The target was an AMMECR1 domain-containing protein from Clostridium.

Target sequence: MENILDRDLILPSYCSIKGSNRYEDIYAKLARQSLEHYFKKGVYLRIPLVHEKMLKEREGVLVLIKKHGEVRGCKGTVHPATDCIAREIIKNVVEAGRGNNKFSKVRKEELAELEYSIYIIHDVKTAKKEELNPKRYGIFVKAGSKSSCLLPNVYGVETAERQLERALKKAGISEDEEYTIEKFEVIKRGYRG

Starting minibinder: QEEEFSEEEVEEMVKEMRQALKSKNFEMFFELFRKIYKRNRDEKKVRKAFEELEEELINVLFQ

In silico complex, binder last:
Amino acid sequence: MENILDRDLILPSYCSIKGSNRYEDIYAKLARQSLEHYFKKGVYLRIPLVHEKMLKEREGVLVLIKKHGEVRGCKGTVHPATDCIAREIIKNVVEAGRGNNKFSKVRKEELAELEYSIYIIHDVKTAKKEELNPKRYGIFVKAGSKSSCLLPNVYGVETAERQLERALKKAGISEDEEYTIEKFEVIKRGYRG
Amino acid sequence: QEEEFSEEEVEEMVKEMRQALKSKNFEMFFELFRKIYKRNRDEKKVRKAFEELEEELINVLFQ
């Protein structure tokens, strides 16, 4: 079972990392630039020269910070909070590094050891139960202030029924409530492992 | 040069990592991740398991 995020979706636009033989995806590079800039200046990075798609498209973005393969911070939006993918990345990586009850704040001394993965929450649209496909689509469920999402291809989530059940449980939404379902695809960007 | 964990040992630790996610015991999850990573990270089966576990972790973290 493969999700739409595999190595064939990693675009060829890579930049070498100073002092190493490693290459960094341009979406991941923007995340790195943003977090490093924020540590240096205390304000958000102004959008630098980036691929036109990052300026024109407005989608939710999940940013994952890793250190030596281990998840170090995570922040995402299903529905974009900004006007473009570039700004969404810039904002979300700072939030991912800020810390919470699960992750301590990223420290300046760690910056050189970090890697970034970007998940683009693509094509969010209303869905009926019969349109769900856990191998292809993630879902977002909402009832009032209660909401949750699940990505596609989650281990142990093999049917649309189970995917919906898990999302509702995660959100604390009972099956009897009026709730809405949206589905989306995920495009993964970042280092190949 | 430390000895790799056996396939059976890794499978048990991966099972424990999944249980840790179910109970939201992130300290246990990351401790087990680091143990396997240190000794077995170059194994194809381990890399695949880590890819799956990363997505499972994201689903616990991502709202």

All structures and effects on binding described here were computed predictions, and none was measured.

The first mutant changed the binder's Asn59 to Glu, and it was predicted to bind less strongly than the starting design. In the binder's third helix, Asn59 had rested against the target's Leu150 and Leu151 and hydrogen-bonded to the Leu151 backbone. Glu kept the Leu150 contact and a main-chain hydrogen bond to the target's Lys170, and added a salt bridge to that lysine. However, it lost Leu151, and the binder's Phe62 lost touch with the target's Thr77. A longer, charged side chain may have fitted poorly beside the leucines, despite the new ion pair.

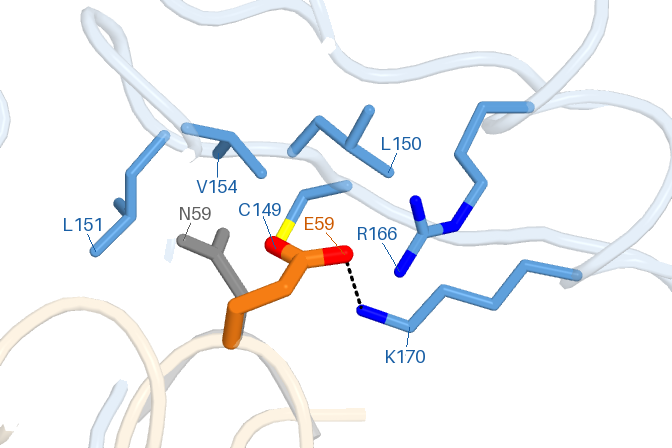
Asn59 to Glu near the target's Leu150, Leu151 and Lys170, with the old side chain in gray, the new one in orange and target residues in blue. Only one of the repeated predictions is pictured each time, with dashes for its possible hydrogen bonds; the text goes by what most predictions agree on, which may be fewer bonds.

According to the structural model, changing Leu61 to Arg sharply decreased binding. Leu61, near the end of the third helix, had nestled against the target's Cys74, Lys102 and Phe103. With Arg, the model could not place the binder reliably, so no new contacts could be read. A long, positive side chain was plausibly a poor match for a largely nonpolar patch that already had a lysine beside it.

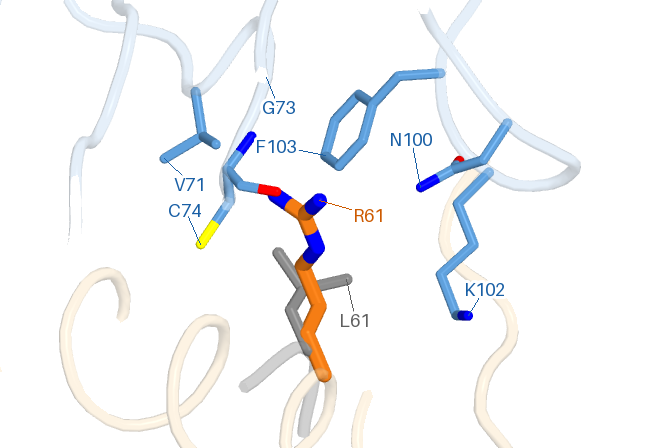
Leu61 to Arg, laid onto the earlier design's pose, with the target's Cys74, Lys102 and Phe103.

With Arg34 mutated to Ile, the complex was expected to form far less readily. From the binder's second helix, Arg34 had lain against the target's Glu70 and formed a salt bridge with it. The mutant had no dependable bound arrangement. Ile offers neither the charge nor the reach of Arg, which suggested that pairing with Glu70 helped hold this helix on the target.

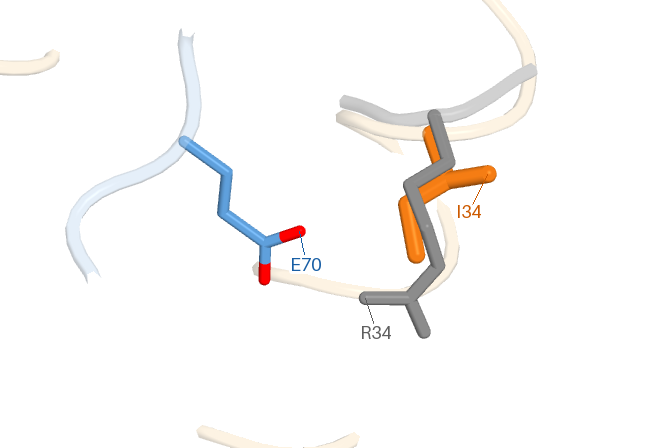
Arg34 to Ile, shown with the target's Glu70.

After mutation of Phe30 to Ile, the predicted affinity was lower. One turn from Arg34, the Phe30 ring had touched both Glu70 and Phe103 of the target. Ile only grazed Glu70 and no longer reached Phe103, while the binder's Arg34 also lost its close packing with Glu70. Hydrophobic character alone was apparently insufficient here, and the broad ring may have both spanned the gap and supported its neighbor.

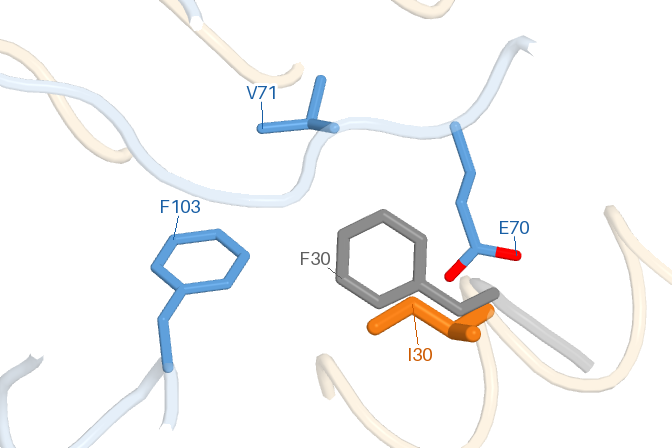
Phe30 to Ile, shown with the target's Glu70, Val71 and Phe103.

The Leu61 to Pro mutant was predicted to bind much less tightly than the current lead, which was still the starting design. Where Leu had met the target's Cys74, Lys102 and Phe103, the Pro mutant gave no trustworthy complex to inspect. Proline lacks the backbone NH needed for helical hydrogen bonding, so it may have distorted the end of the helix as well as removing the leucine's contacts.

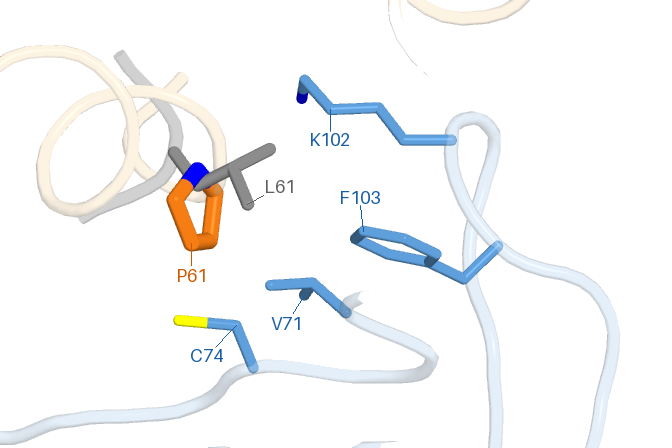
Leu61 to Pro, laid onto the earlier design's pose, with the target's Val71, Cys74, Lys102 and Phe103.

Following mutation of Asn59 to Val, the modelled complex showed impaired binding. Val still touched the target's Leu151 and kept the main-chain bond to Lys170, but gave up the Leu150 contact and the hydrogen bond to the Leu151 backbone. Those losses were not necessarily the cause. Val branches close to the backbone and is a modest helix former, so its shape may have been awkward at this position.

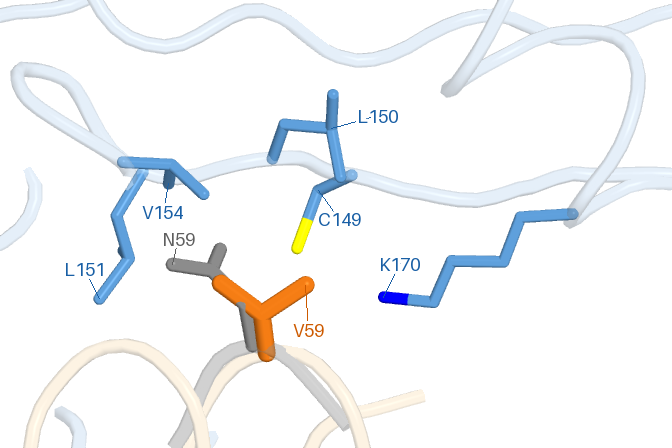
Asn59 to Val, shown with the target's Leu150, Leu151 and Lys170.

The Phe62 to Met mutant was expected to bind about as strongly as the current lead. Just past the third helix, the binder's Phe62 had occupied a site formed by the target's Leu62, Gly76, Thr77, Val78, Cys149 and Leu151. Met retained only the target's Leu62 and Cys149, along with the main-chain bond to Lys170. A flexible, nonpolar side chain seemed an adequate substitute despite touching less of the site. With no clear gain, Phe stayed.

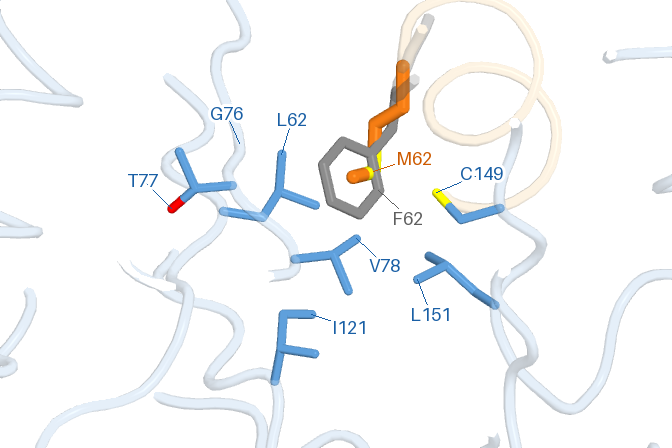
Phe62 to Met, shown with the target's Leu62, Gly76, Thr77, Val78, Cys149 and Leu151.

In the structural model, changing Leu61 to Val left binding essentially unaffected. Val reached the same target residues as Leu, namely Cys74, Lys102 and Phe103. Taken with the Arg and Pro mutants, this suggested that the position needed an aliphatic side chain and an ordinary backbone, with some latitude in size. The current lead kept Leu.

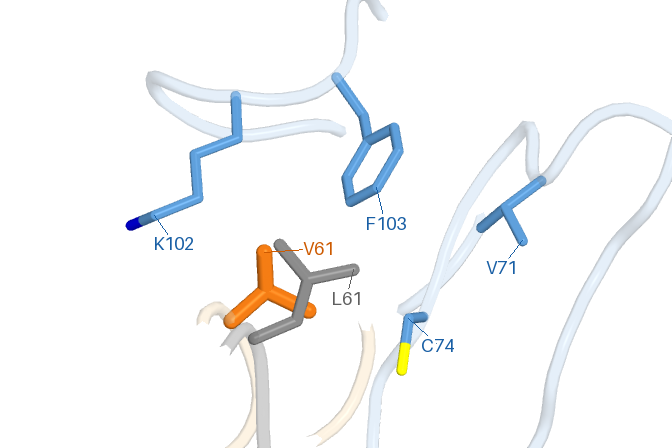
Leu61 to Val, shown with the target's Cys74, Lys102 and Phe103.

When Phe62 became Tyr, the complex was predicted to form less readily. Tyr kept most of the ring's contacts and added hydrogen bonds to the backbone of the target's Gly76, Thr77 and Val78, though it lost Leu151. Met had also lost Leu151 without penalty, so that loss was an unlikely explanation by itself. More plausibly, the hydroxyl crowded the site or cost more to strip of water than its new bonds repaid.

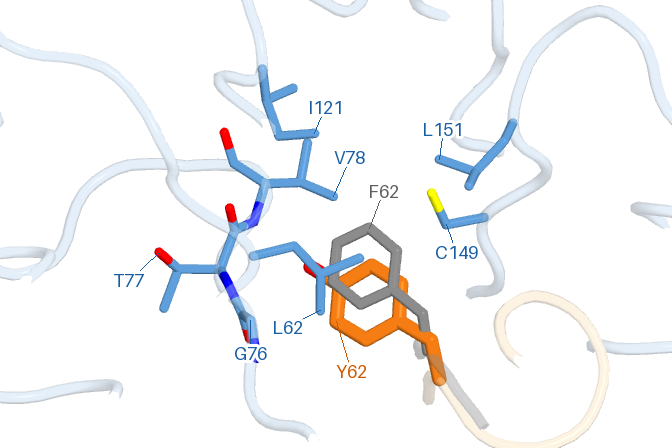
Phe62 to Tyr, shown with the target's Leu62, Gly76, Thr77, Val78, Cys149 and Leu151.

After mutation of Glu55 to Ile, the computed affinity was higher. Glu55, in the third helix, had merely brushed the target's Pro152 and Asn153. Ile instead settled against the target's Tyr119, Leu151 and Val154. The gain likely came from replacing a little-used charge with a compact hydrophobic group that fitted this patch, beside the binder's Ile58, which already touched Tyr119 and Leu151. This mutant became the current lead, and Ile55 was carried forward.

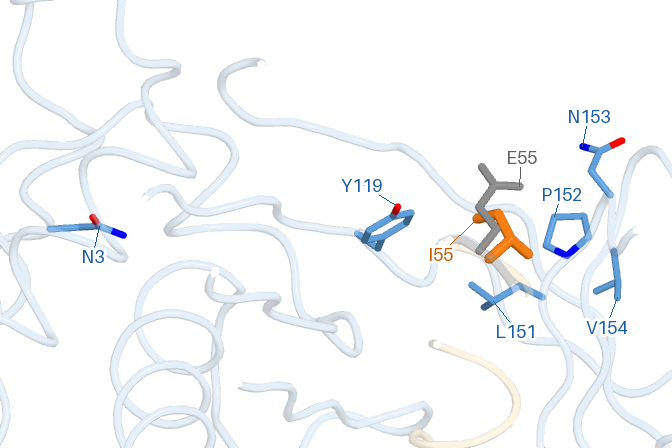
Glu55 to Ile, shown with the target's Tyr119, Leu151, Pro152, Asn153 and Val154.

The Leu57 to Pro mutant was expected to bind far less tightly than the new lead. Leu57 had contacted the target's Val71 from within the third helix, and with Pro the binder's placement became uncertain. Besides removing a hydrophobic contact, proline could have bent the helix that presented Ile55, Ile58 and Leu61 to the target.

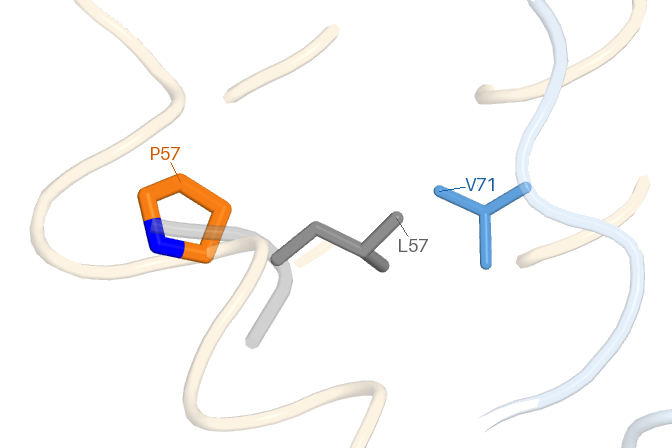
Leu57 to Pro, laid onto the earlier design's pose, with the target's Val71.

Following mutation of Leu57 to His, predicted binding was severely impaired. Again, no reliable complex emerged to compare with the original contact between Leu57 and the target's Val71. Histidine can sit in a helix, so backbone disruption was unlikely to explain both mutants. The common loss was the aliphatic side chain, which may have mattered for meeting Val71, for the binder's own packing, or for both.

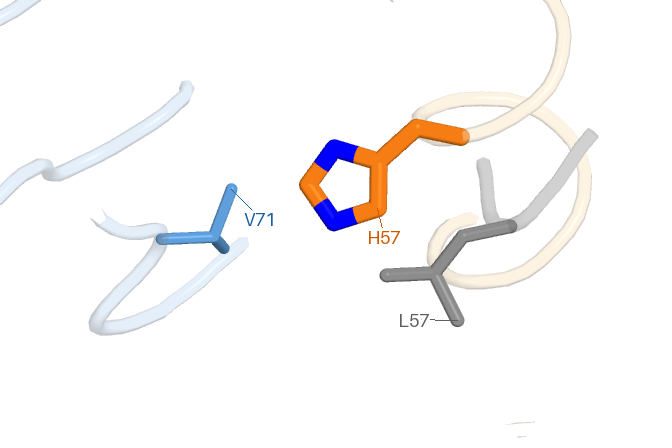
Leu57 to His, shown with the target's Val71.

The Asn59 to Ala mutant was predicted to bind more strongly than the current lead. Ala gave up the contacts with the target's Leu150 and Leu151, including the hydrogen bond to the Leu151 backbone, and kept only the main-chain bond to Lys170. The contacts therefore did not explain the gain. Alanine is small and strongly favors helices, so it may have steadied the backbone without the bulk of Glu or Val, although those two had been tried before Ile55 was present. The current lead now carried both Ile55 and Ala59.

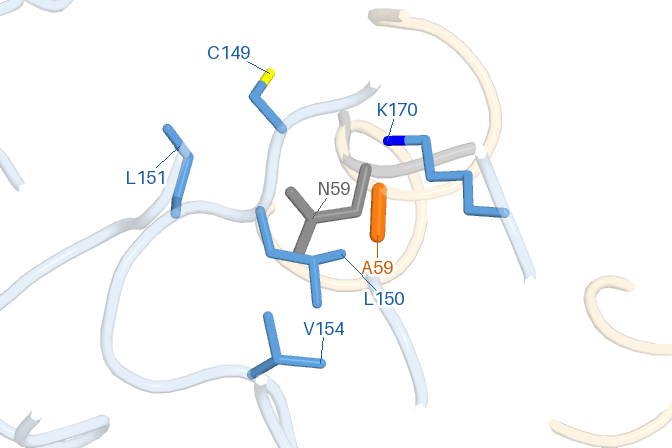
Asn59 to Ala, shown with the target's Leu150, Leu151 and Lys170.

According to the model, changing Gln63 to Gly made little difference to binding. This C-terminal residue of the binder had hydrogen-bonded to the backbone of the target's Ser147 and made a main-chain hydrogen bond with Cys149. Gly only skimmed the target's Ser147, Ser148, Cys149 and Lys170. Bonds at a mobile chain end may be worth little when water can replace them. Gln was retained.

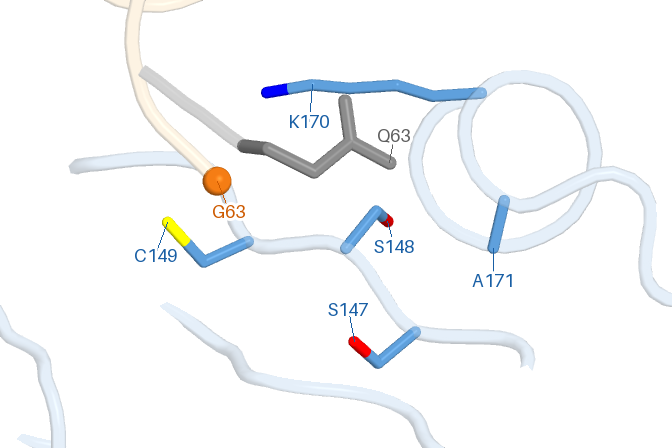
Gln63 to Gly, shown with the target's Ser147, Ser148, Cys149 and Lys170.

With Ile55 mutated to Met, the complex was expected to form much less readily. Met still touched the target's Tyr119 and Leu151, but met Pro152 in place of Val154. The binder's Gln63 also lost its hydrogen bonds to the target's Ser147 and Cys149, although the Gly mutant had suggested that these were dispensable. The contacts only partly explained so large a drop. The short, branched Ile may have seated the helix in a way that the longer, more flexible Met could not, and it stayed in the current lead.

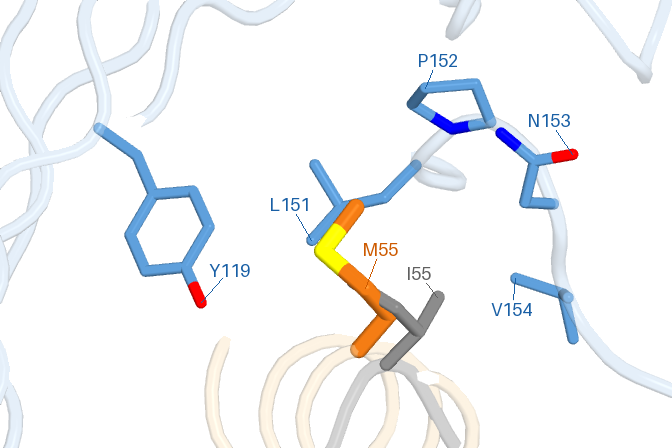
Ile55 to Met, shown with the target's Tyr119, Leu151, Pro152 and Val154.

The best design overall combined Glu55 to Ile with Asn59 to Ala. It was predicted to bind far better than the starting design, with a confidently modelled interface.

Final sequence: QEEEFSEEEVEEMVKEMRQALKSKNFEMFFELFRKIYKRNRDEKKVRKAFEELEIELIAVLFQ

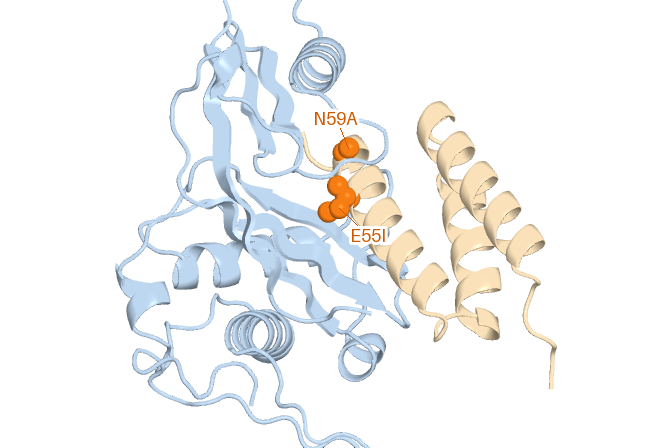
The final complex, with the target in pale blue, the binder in pale orange and the side chains of Ile55 and Ala59 as orange spheres.

For this target, the predictions favored a nonpolar face along the binder's third helix and tail. Position 55 did best with Ile against the target's Tyr119, Leu151 and Val154, and position 57 with Leu against Val71. Position 61 accepted Leu or Val beside the target's Cys74, Lys102 and Phe103, while position 62 accepted Phe or Met near the target's Leu62 and Cys149. Position 59 favored a small Ala, and position 63 tolerated losing its side chain. On the second helix, the predictions favored an aromatic Phe30 reaching the target's Phe103 and a positive Arg34 paired with Glu70.

Other modelled contacts went untested. These included the binder's Ile58 among the target's Leu62, Leu64, Tyr119 and Leu151, and its Glu54 in salt bridges with the target's Lys66 and Lys188.

The predictions disfavored proline in the third helix, His at 57, Arg at 61, Tyr at 62, Met at 55, Glu or Val at 59, and Ile at 30 or 34. Along the nonpolar face, they favored a well-fitting shape over extra hydrogen bonds or salt bridges.